# Designing a minibinder for a RelE/ParE family toxin

The target is a type II toxin-antitoxin system RelE/ParE family toxin from Capnocytophaga canimorsus.

Target sequence: MSRLVVWTRIAENELYNSLDYWMKHNKSSVYSNKVFSSVQANLKLLIKNPYLGSPFRYAGVRRFTIMKRFSLYYYFDDDYLYIVHFWDNSRDLENF

Starting binder: MLRLYKLKLKSGVEVKAIETVDKDGNKIVMLIPSSELSKEDVKELVELAKKNDLDVIAPNARVKDEGRGKLMIVKEDGEYKVEFRPLNQ

Backbone model:
Amino acid sequence: MSRLVVWTRIAENELYNSLDYWMKHNKSSVYSNKVFSSVQANLKLLIKNPYLGSPFRYAGVRRFTIMKRFSLYYYFDDDYLYIVHFWDNSRDLENF
Amino acid sequence: MLRLYKLKLKSGVEVKAIETVDKDGNKIVMLIPSSELSKEDVKELVELAKKNDLDVIAPNARVKDEGRGKLMIVKEDGEYKVEFRPLNQ
């Protein structure tokens, strides 16, 4: 079963801002490209098996950690995987 | 190589762009529009795709008279096709 990935506006902007931060911080696209590639690769896993993430607070919301640093927060149905947050845990910001 | 940039469409709509290259060498851009896209905005994005030889994906776009959904502008058989897949279908 193959689901379509849907990003919320908030999650899309969080991803962009994270990539932009690391690109500016490192003065290089290398790390941000690795992050983006890892996000895409793990989304391919999640659309096949969305239970790979851990339950998070509310029923249906799950968390999947990438590169031991970033978290995808999502829920799903039979047709879609909905990315509701992308969070950079290393910046010591409060989760939603 | 990953590229991040911002576009300002003729309408004034700002679009954040995450451009990358897939394993086959094809350029793909993920677009994050700041507001609703008009028909003219979509036509402008088609021209941008053609000019830069890009596949374009906006995973969560709002398109006037179409609602919210996934907008794709992809090259098939030498021609760019526009596909819109509504989210609440």
């Amino acid at each position: 079963m193959s689901r379509l990935v849907v990003w919320t506006r908030i999650a899309e902007n969080e991803l962009y801002n994270s990539l932009d931060y690391w690109m500016k911080h490192n003065k290089s696209s290398v790390y941000s490209n690795k992050v983006f590639s890892s996000v895409q690769a793990n989304l391919k896993l999640l659309i096949k098996n969305p239970y790979l993430g851990s339950p998070f607070r509310y029923a249906g919301v799950r968390r999947f950690t990438i590169m031991k640093r970033f978290s995808l927060y999502y829920y799903f149905d039979d047709d879609y995987l909905y990315i509701v947050h992308f969070w950079d845990n290393s910046r010591d910001l409060e989760n939603f | 190589m990953l590229r991040l940039y911002k576009l300002k469409l003729k309408s004034g709509v700002e679009v954040k762009a995450i451009e990358t290259v897939d394993k086959d060498g094809n350029k793909i851009v993920m677009l994050i529009p700041s507001s609703e896209l008009s028909k003219e905005d979509v036509k402008e994005l088609v021209e941008l795709a053609k000019k830069n030889d890009l596949d374009v994906i906006a995973p969560n776009a709002r398109v006037k008279d179409e609602g919210r959904g996934k907008l794709m502008i992809v090259k098939e058989d030498g021609e760019y096709k526009v596909e819109f897949r509504p989210l609440n279908q």

Nothing here was tested at the bench: all structures and effects on binding are a model's predictions.

## K16R and I57T

In the starting design, the first baseline, binder K16 hydrogen-bonds to target N13 and rests against Y16, while binder I57 has no lasting contact. With K16R and I57T, the variant is predicted to bind better, and it becomes the baseline.

Arginine keeps both interactions despite lying near the target's positive R9, and T57 stays off the interface. New hydrogen bonds join binder T20 to target N33 and binder K70 to the backbone of target V5. These may help, but neither swap can be credited alone.

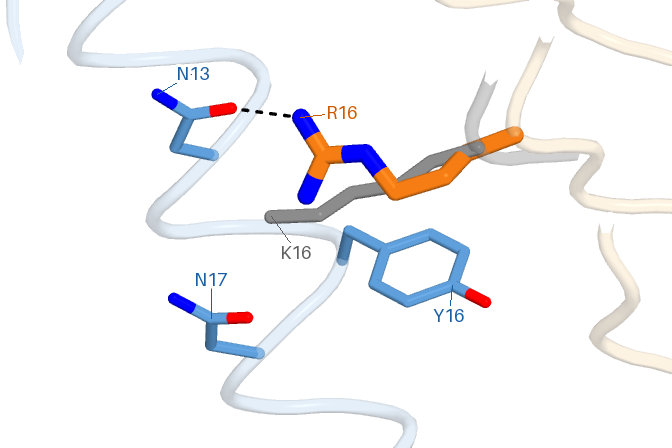
K16R beside target N13, Y16 and N17, with the old side chain gray, the new one orange and target residues blue. Only one of the repeated predictions is pictured each time, with dashes for its possible hydrogen bonds; the description keeps to bonds found in a majority of the models.

## L4V and R16K

L4V shortens a binder leucine that lies against Y16, L19, D20 and M23 of a target helix. R16K restores the lysine beside target N13 and Y16. The pair is expected to reduce affinity sharply.

No reliable pose emerges. Since the starting design docked with lysine, suspicion falls on valine, which may not fill the space leucine occupied.

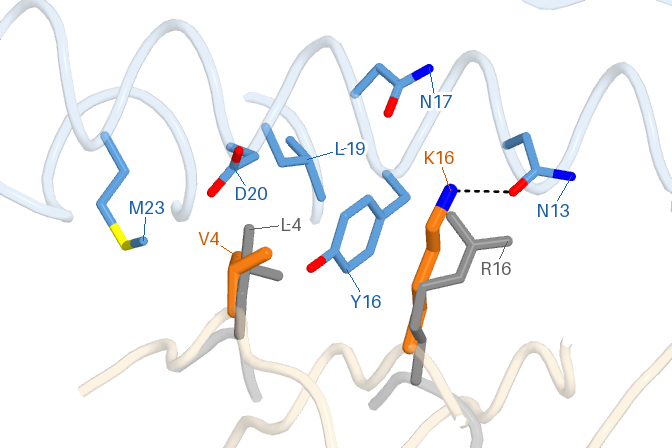
L4V and R16K with target N13, Y16, N17, L19, D20 and M23.

## L4Y and L87N

Here binder L4 gives way to tyrosine, and L87, a loop residue touching target V6 and Y80, to asparagine. This variant is far inferior by the score.

The model cannot place it with confidence. A bulky ring may fit the helical patch poorly, and an amide offers V6 and Y80 little nonpolar surface.

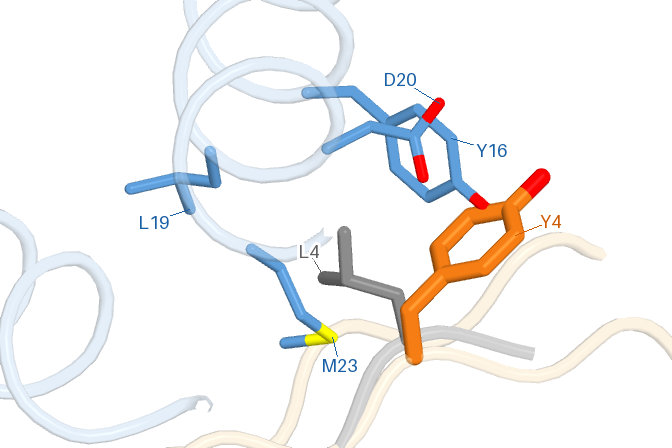
L4Y laid onto the baseline pose, near target Y16, L19, D20 and M23.

## L4I, M30E and I32T

These swaps alter three binder strand residues: L4 on the helical patch, M30 against target W7, L15 and F36, and I32 against target E12 and Y16. Together they are predicted to be severely damaging.

The pose is again uncertain. Glutamate would bring a charge into hydrophobic surroundings, threonine offers less packing surface, and isoleucine branches differently from leucine. Any could contribute.

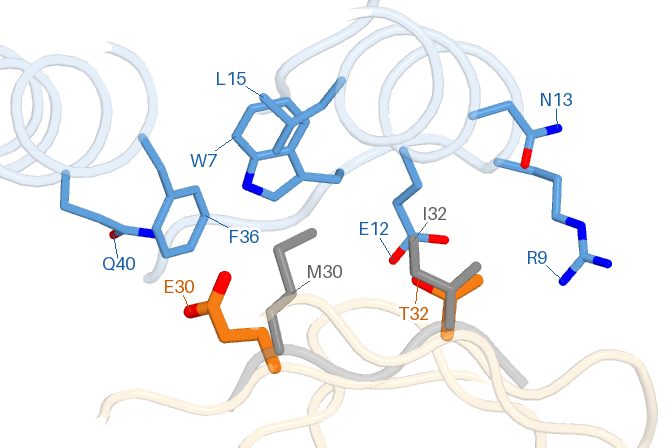
M30E and I32T laid onto the baseline pose, with target W7, R9, E12, N13, L15, F36 and Q40.

## L31V and P33M

Binder L31 only grazes target E12, while the backbone of binder P33 hydrogen-bonds to target R9. Swapping in valine and methionine, respectively, is predicted to diminish binding greatly.

V31 makes no lasting contact, M33 merely brushes R9, and binder R62 now brings its positive charge near that arginine. Proline may have held the backbone in a favorable shape.

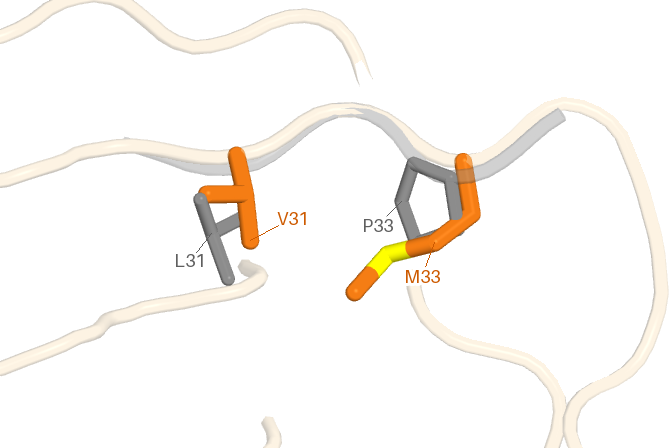
P33M and L31V, with no target residue near enough to be drawn.

## L2F and L87G

L2F enlarges the binder residue resting on target S32, N33 and F36, and L87G removes the side chain that meets target V6 and Y80. The variant is predicted to bind worse.

Phenylalanine keeps leucine's partners and adds target L19, M23 and S29, and binder N88 gains a hydrogen bond to target Y82. Glycine, however, loses V6 and scarcely reaches Y80, which may outweigh those gains.

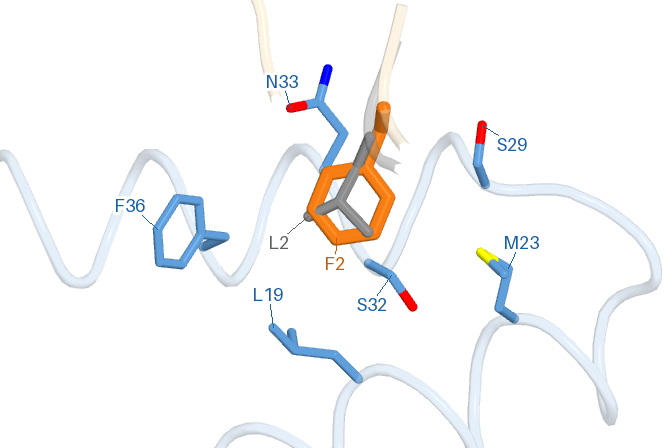
L2F among target L19, M23, S29, S32, N33 and F36.

## M1Q, K6T and N60D

Binder M1 lightly touches target S29 and N33, and binder K6 skims target Y16. Binder N60 both leans on target W7 and hydrogen-bonds to its backbone. The combination of M1Q, K6T and N60D is expected to reduce affinity.

Q1 and T6 remain marginal. D60 loses both links to W7, while its backbone bonds to target R9 and binder R16 gains a bond to target N17. Aspartate lacks asparagine's side-chain hydrogen-bond donor, a plausible cause of the loss.

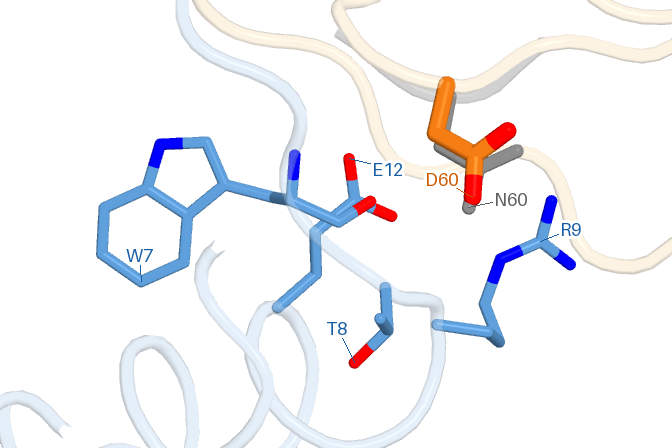
N60D near target W7, T8, R9 and E12.

## L2F and S34T

L2F, beside target S32, N33 and F36, is now paired with S34T, at a binder loop residue whose backbone hydrogen-bonds to target R9. The swaps are predicted to be tolerated, with essentially no change, and the baseline stays.

F2 spreads over the same wider patch, while T34 only grazes R9. Unless these effects cancel, phenylalanine is roughly neutral, which points to L87G as the earlier liability.

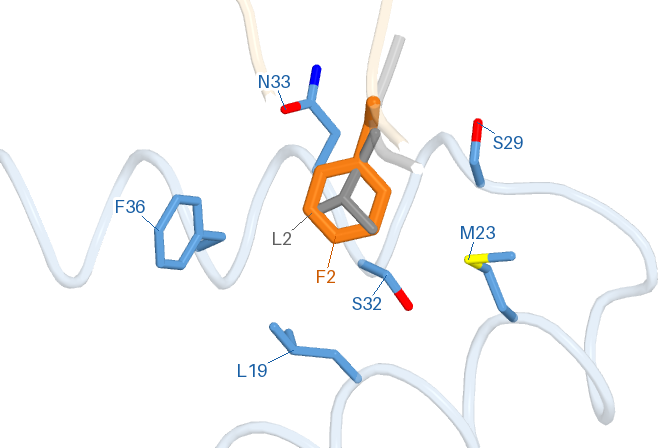
L2F with target L19, M23, S29, S32, N33 and F36.

## L4R and P59M

L4R puts a charge at the binder position facing target Y16, L19, D20 and M23. P59M replaces a binder loop proline lying against target V6 and W7. Predicted binding is much worse.

No dependable pose is found. Although D20 could in principle pair with arginine, the patch is mostly hydrophobic, and methionine may also loosen the loop.

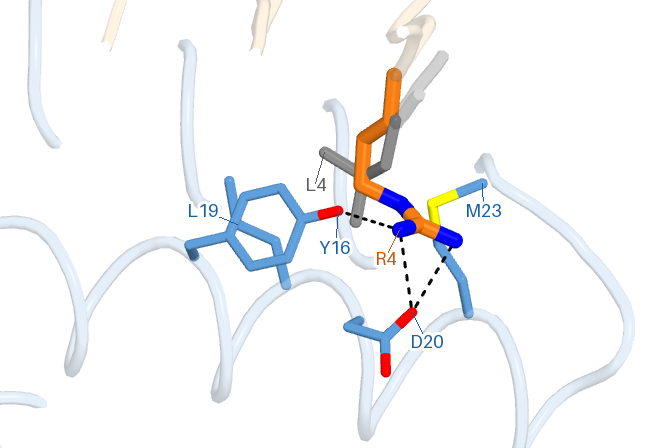
L4R facing target Y16, L19, D20 and M23.

## L2H, L4D and P59S

Three nonpolar binder residues turn polar: L2 by target F36, L4 by L19 and M23, and P59 by V6 and W7. By the score, the result is greatly inferior.

The complex has no convincing arrangement. Burying polar groups, especially aspartate, costs hydration that these surfaces probably cannot repay.

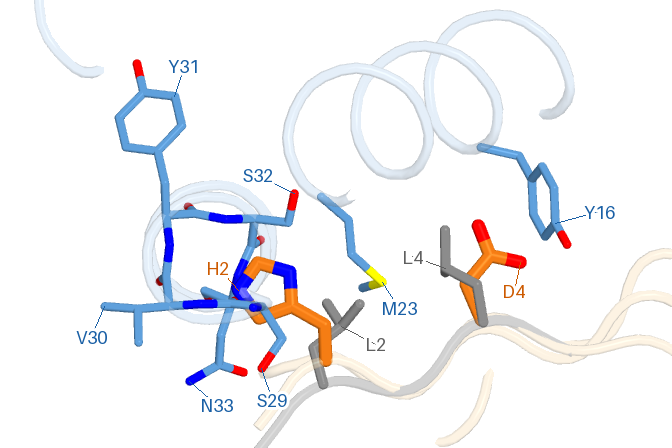
L2H and L4D laid onto the baseline pose, with target Y16, M23, S29, V30, Y31, S32 and N33.

## L2R and M30W

Arginine replaces binder L2, next to target S32, N33 and F36, and tryptophan replaces binder M30, among target W7, L15 and F36. A steep fall in affinity is expected.

The model settles on no trustworthy pose. A rigid indole may not fit where flexible methionine did, and arginine may be a poor partner for F36.

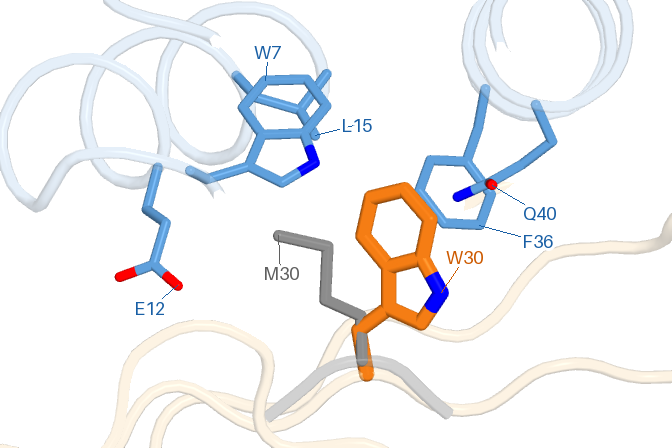
M30W laid onto the baseline pose, among target W7, E12, L15, F36 and Q40.

## P59A and R85G

Both swaps trim binder loop residues: P59, which contacts target V6 and W7, and R85, which contacts the target's L4. They are predicted to diminish binding.

Neither replacement stays in touch with the target. Binder N60 gains a hydrogen bond to target E12, apparently too little to make up for the lost packing.

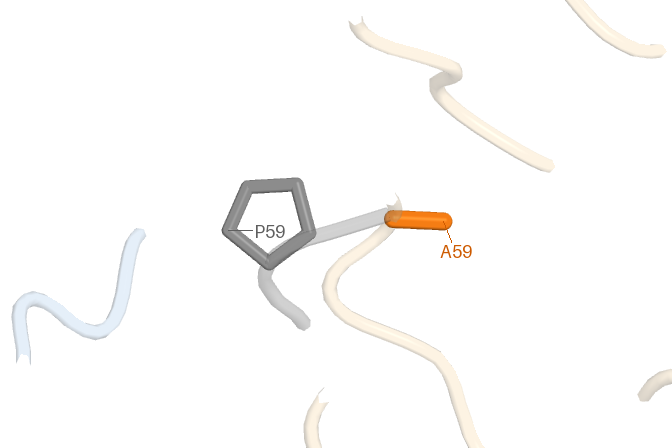
P59A with the old binder laid onto the new pose and no target residue close enough to draw.

## T20N, I28T and K70P

Binder T20 hydrogen-bonds to target N33 and touches F36, binder I28 has no regular partner, and binder K70 bonds to the backbone of target V5. Making T20N, I28T and K70P is predicted to be advantageous, and all three enter the baseline.

N20 keeps F36, T28 has no lasting contact, and P70 nestles against target L4, V6 and Y80. Binder L2 also reaches target L19. The bonds to N33 and V5 disappear, as does one from binder P86 to target Y80. Proline's new hydrophobic contact is a plausible source of the gain, though it is not tested alone.

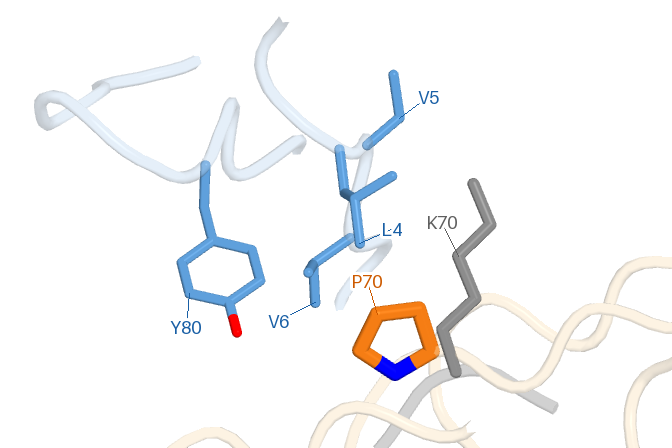
K70P beside target L4, V5, V6 and Y80.

## I32R and L87K

Positive side chains replace binder I32, which rests on target E12 and Y16, and binder L87, which rests on target V6 and Y80. The variant is predicted to bind far worse.

R32 keeps E12 and hydrogen-bonds to target N13, but leaves Y16 and presses against the like-charged R9. K87 loses its hold on the target, and binder L2 slips off L19. Repulsion and lost hydrophobic contact probably both matter.

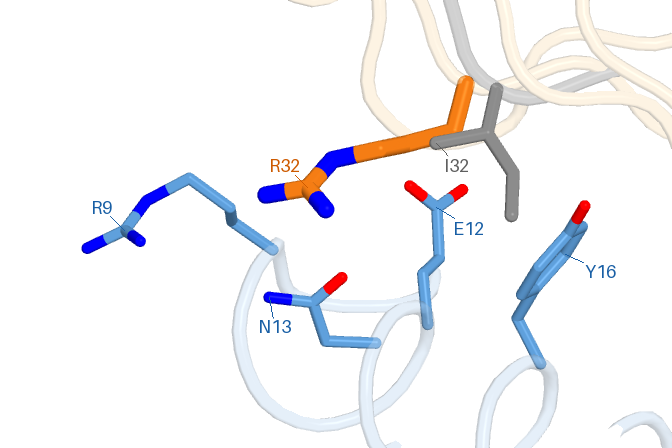
I32R near target R9, E12, N13 and Y16.

## N60H and L87V

N60H changes the binder residue bonded to the backbone of target W7, and L87V shortens the one against target V6 and Y80. These swaps are expected to reduce affinity substantially.

Yet H60 keeps both W7 interactions and adds target T8 and a backbone bond to E12, while V87 keeps its partners and adds Y82. The contacts do not explain this outcome.

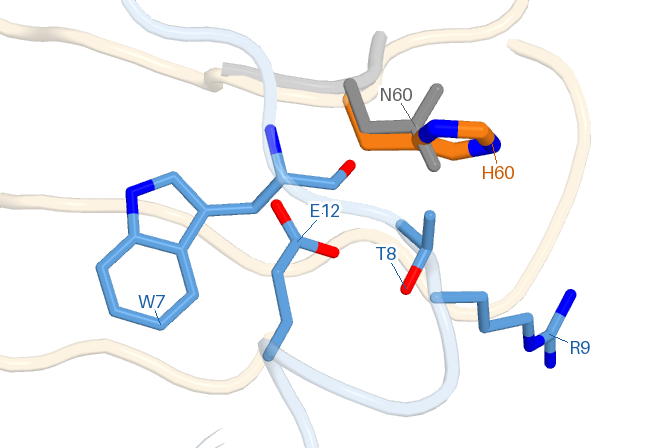
N60H with target W7, T8, R9 and E12.

## L4A and P59W

Binder L4, on target Y16, L19, D20 and M23, shrinks to alanine, while binder P59, on target W7, grows to tryptophan. The predicted damage is severe.

No credible pose remains. Alanine would leave much of the helical patch uncovered, and tryptophan may crowd a site that suits a compact ring.

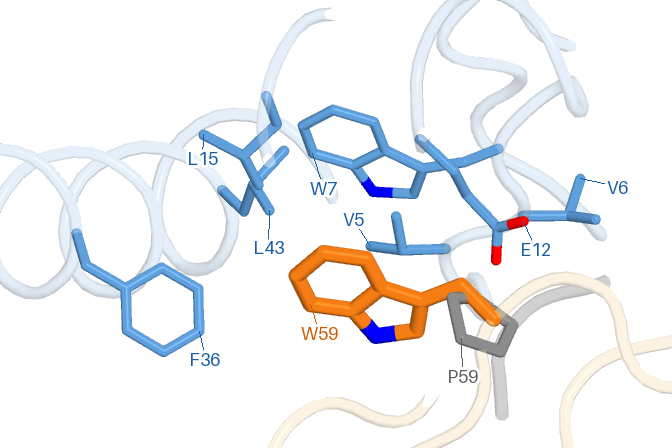
P59W with target V5, V6, W7, E12, L15, F36 and L43.

## K23P and D77N

Neither K23 nor D77, both in binder loops, has a persistent target contact. K23P with D77N is predicted to boost binding, and this variant becomes the baseline.

P23 settles against target Q40 and A41, while N77 stays out of contact. Binder N20 now hydrogen-bonds to Q40 and binder D24 forms a salt bridge with target K44, although L2 loses target L19. Proline may shape the loop to meet this helix, but a contribution from D77N cannot be excluded.

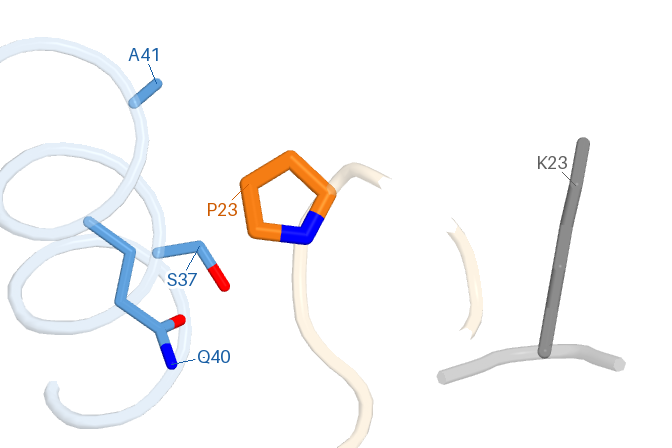
K23P near target S37, Q40 and A41, with the old binder laid onto the new pose.

## T28Q and N60Y

Binder T28, which brushes target Q40, becomes glutamine, and binder N60, the partner of target W7, becomes tyrosine. The score marks this variant as far inferior.

Q28 only skims target F36 and Q40. Y60 leaves W7, making just a backbone bond to E12. Binder N20 switches its bond from Q40 to S37, P23 loses Q40, and the salt bridge to K44 breaks. Losses at both sites suggest that the binder has shifted.

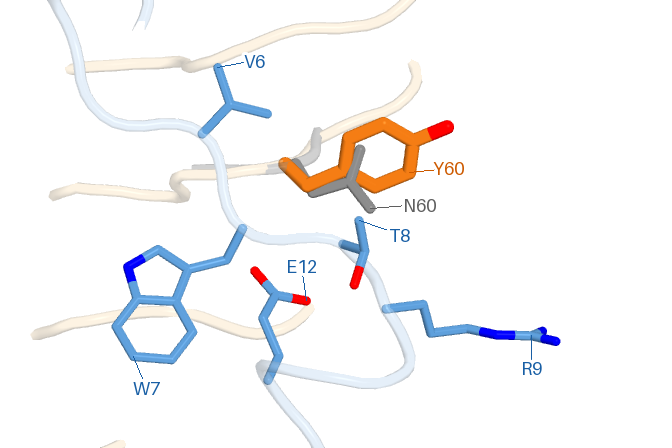
N60Y near target V6, W7, T8, R9 and E12.

## D22H and P59I

D22H alters a binder residue in faint contact with target Q40, and P59I replaces the proline against target W7. Affinity is expected to drop heavily.

Neither new residue maintains a contact. Binder M30 gains target E12, but the links from N20 and P23 to Q40 and from D24 to K44 vanish. Hydrophobicity alone seems insufficient at position 59, and histidine may disturb the neighboring loop.

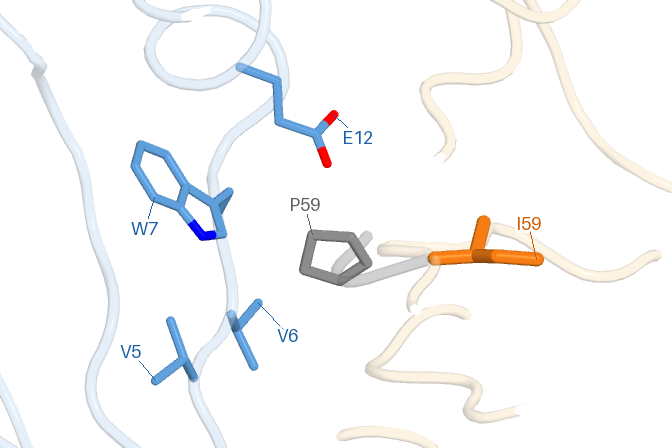
P59I near target V5, V6, W7 and E12.

## The resulting design

The best design carries K16R, T20N, K23P, I28T, I57T, K70P and D77N. It has a confidently modelled interface and is predicted to bind far better than the starting design.

Final binder: MLRLYKLKLKSGVEVRAIENVDPDGNKTVMLIPSSELSKEDVKELVELAKKNDLDVTAPNARVKDEGRGPLMIVKENGEYKVEFRPLNQ

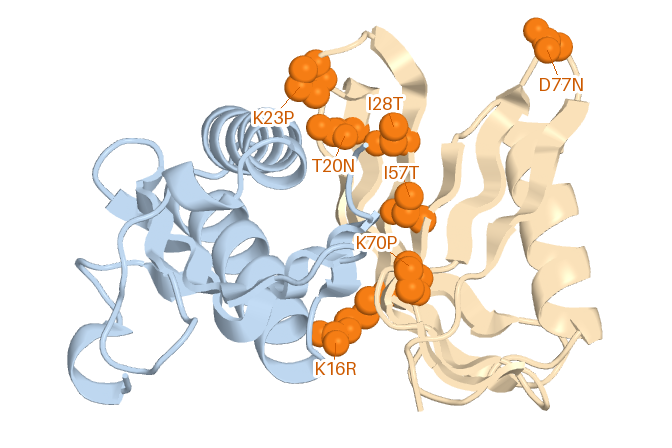
The whole final complex, with the target pale blue, the binder pale orange and side chains that differ from the start as orange spheres.

## What the target asks of a binder

The predictions favor closely fitted nonpolar side chains on the binder's strands: leucine at 4 against target Y16, L19 and M23, methionine at 30 against W7, L15 and F36, and isoleucine at 32 against E12 and Y16. Binder I18, never varied, also covers this surface. Every variant that changes binder L4 loses a reliable pose, though always alongside other swaps. Position 2 appears to accept leucine or phenylalanine.

In the loops, the predictions favor binder P59 and N60 at target W7, and binder P70 and L87 at target V6 and Y80. Binder P23 meets target Q40 and A41. Polar partners belong around the edges: binder R16 for target N13, N20 for Q40, and D24 for K44.

The modelled results argue against putting charge on the hydrophobic patches, resizing the closely fitted side chains, replacing binder P33 or P59, and crowding target R9 with more positive charge. Extra contacts alone do not ensure better predicted binding.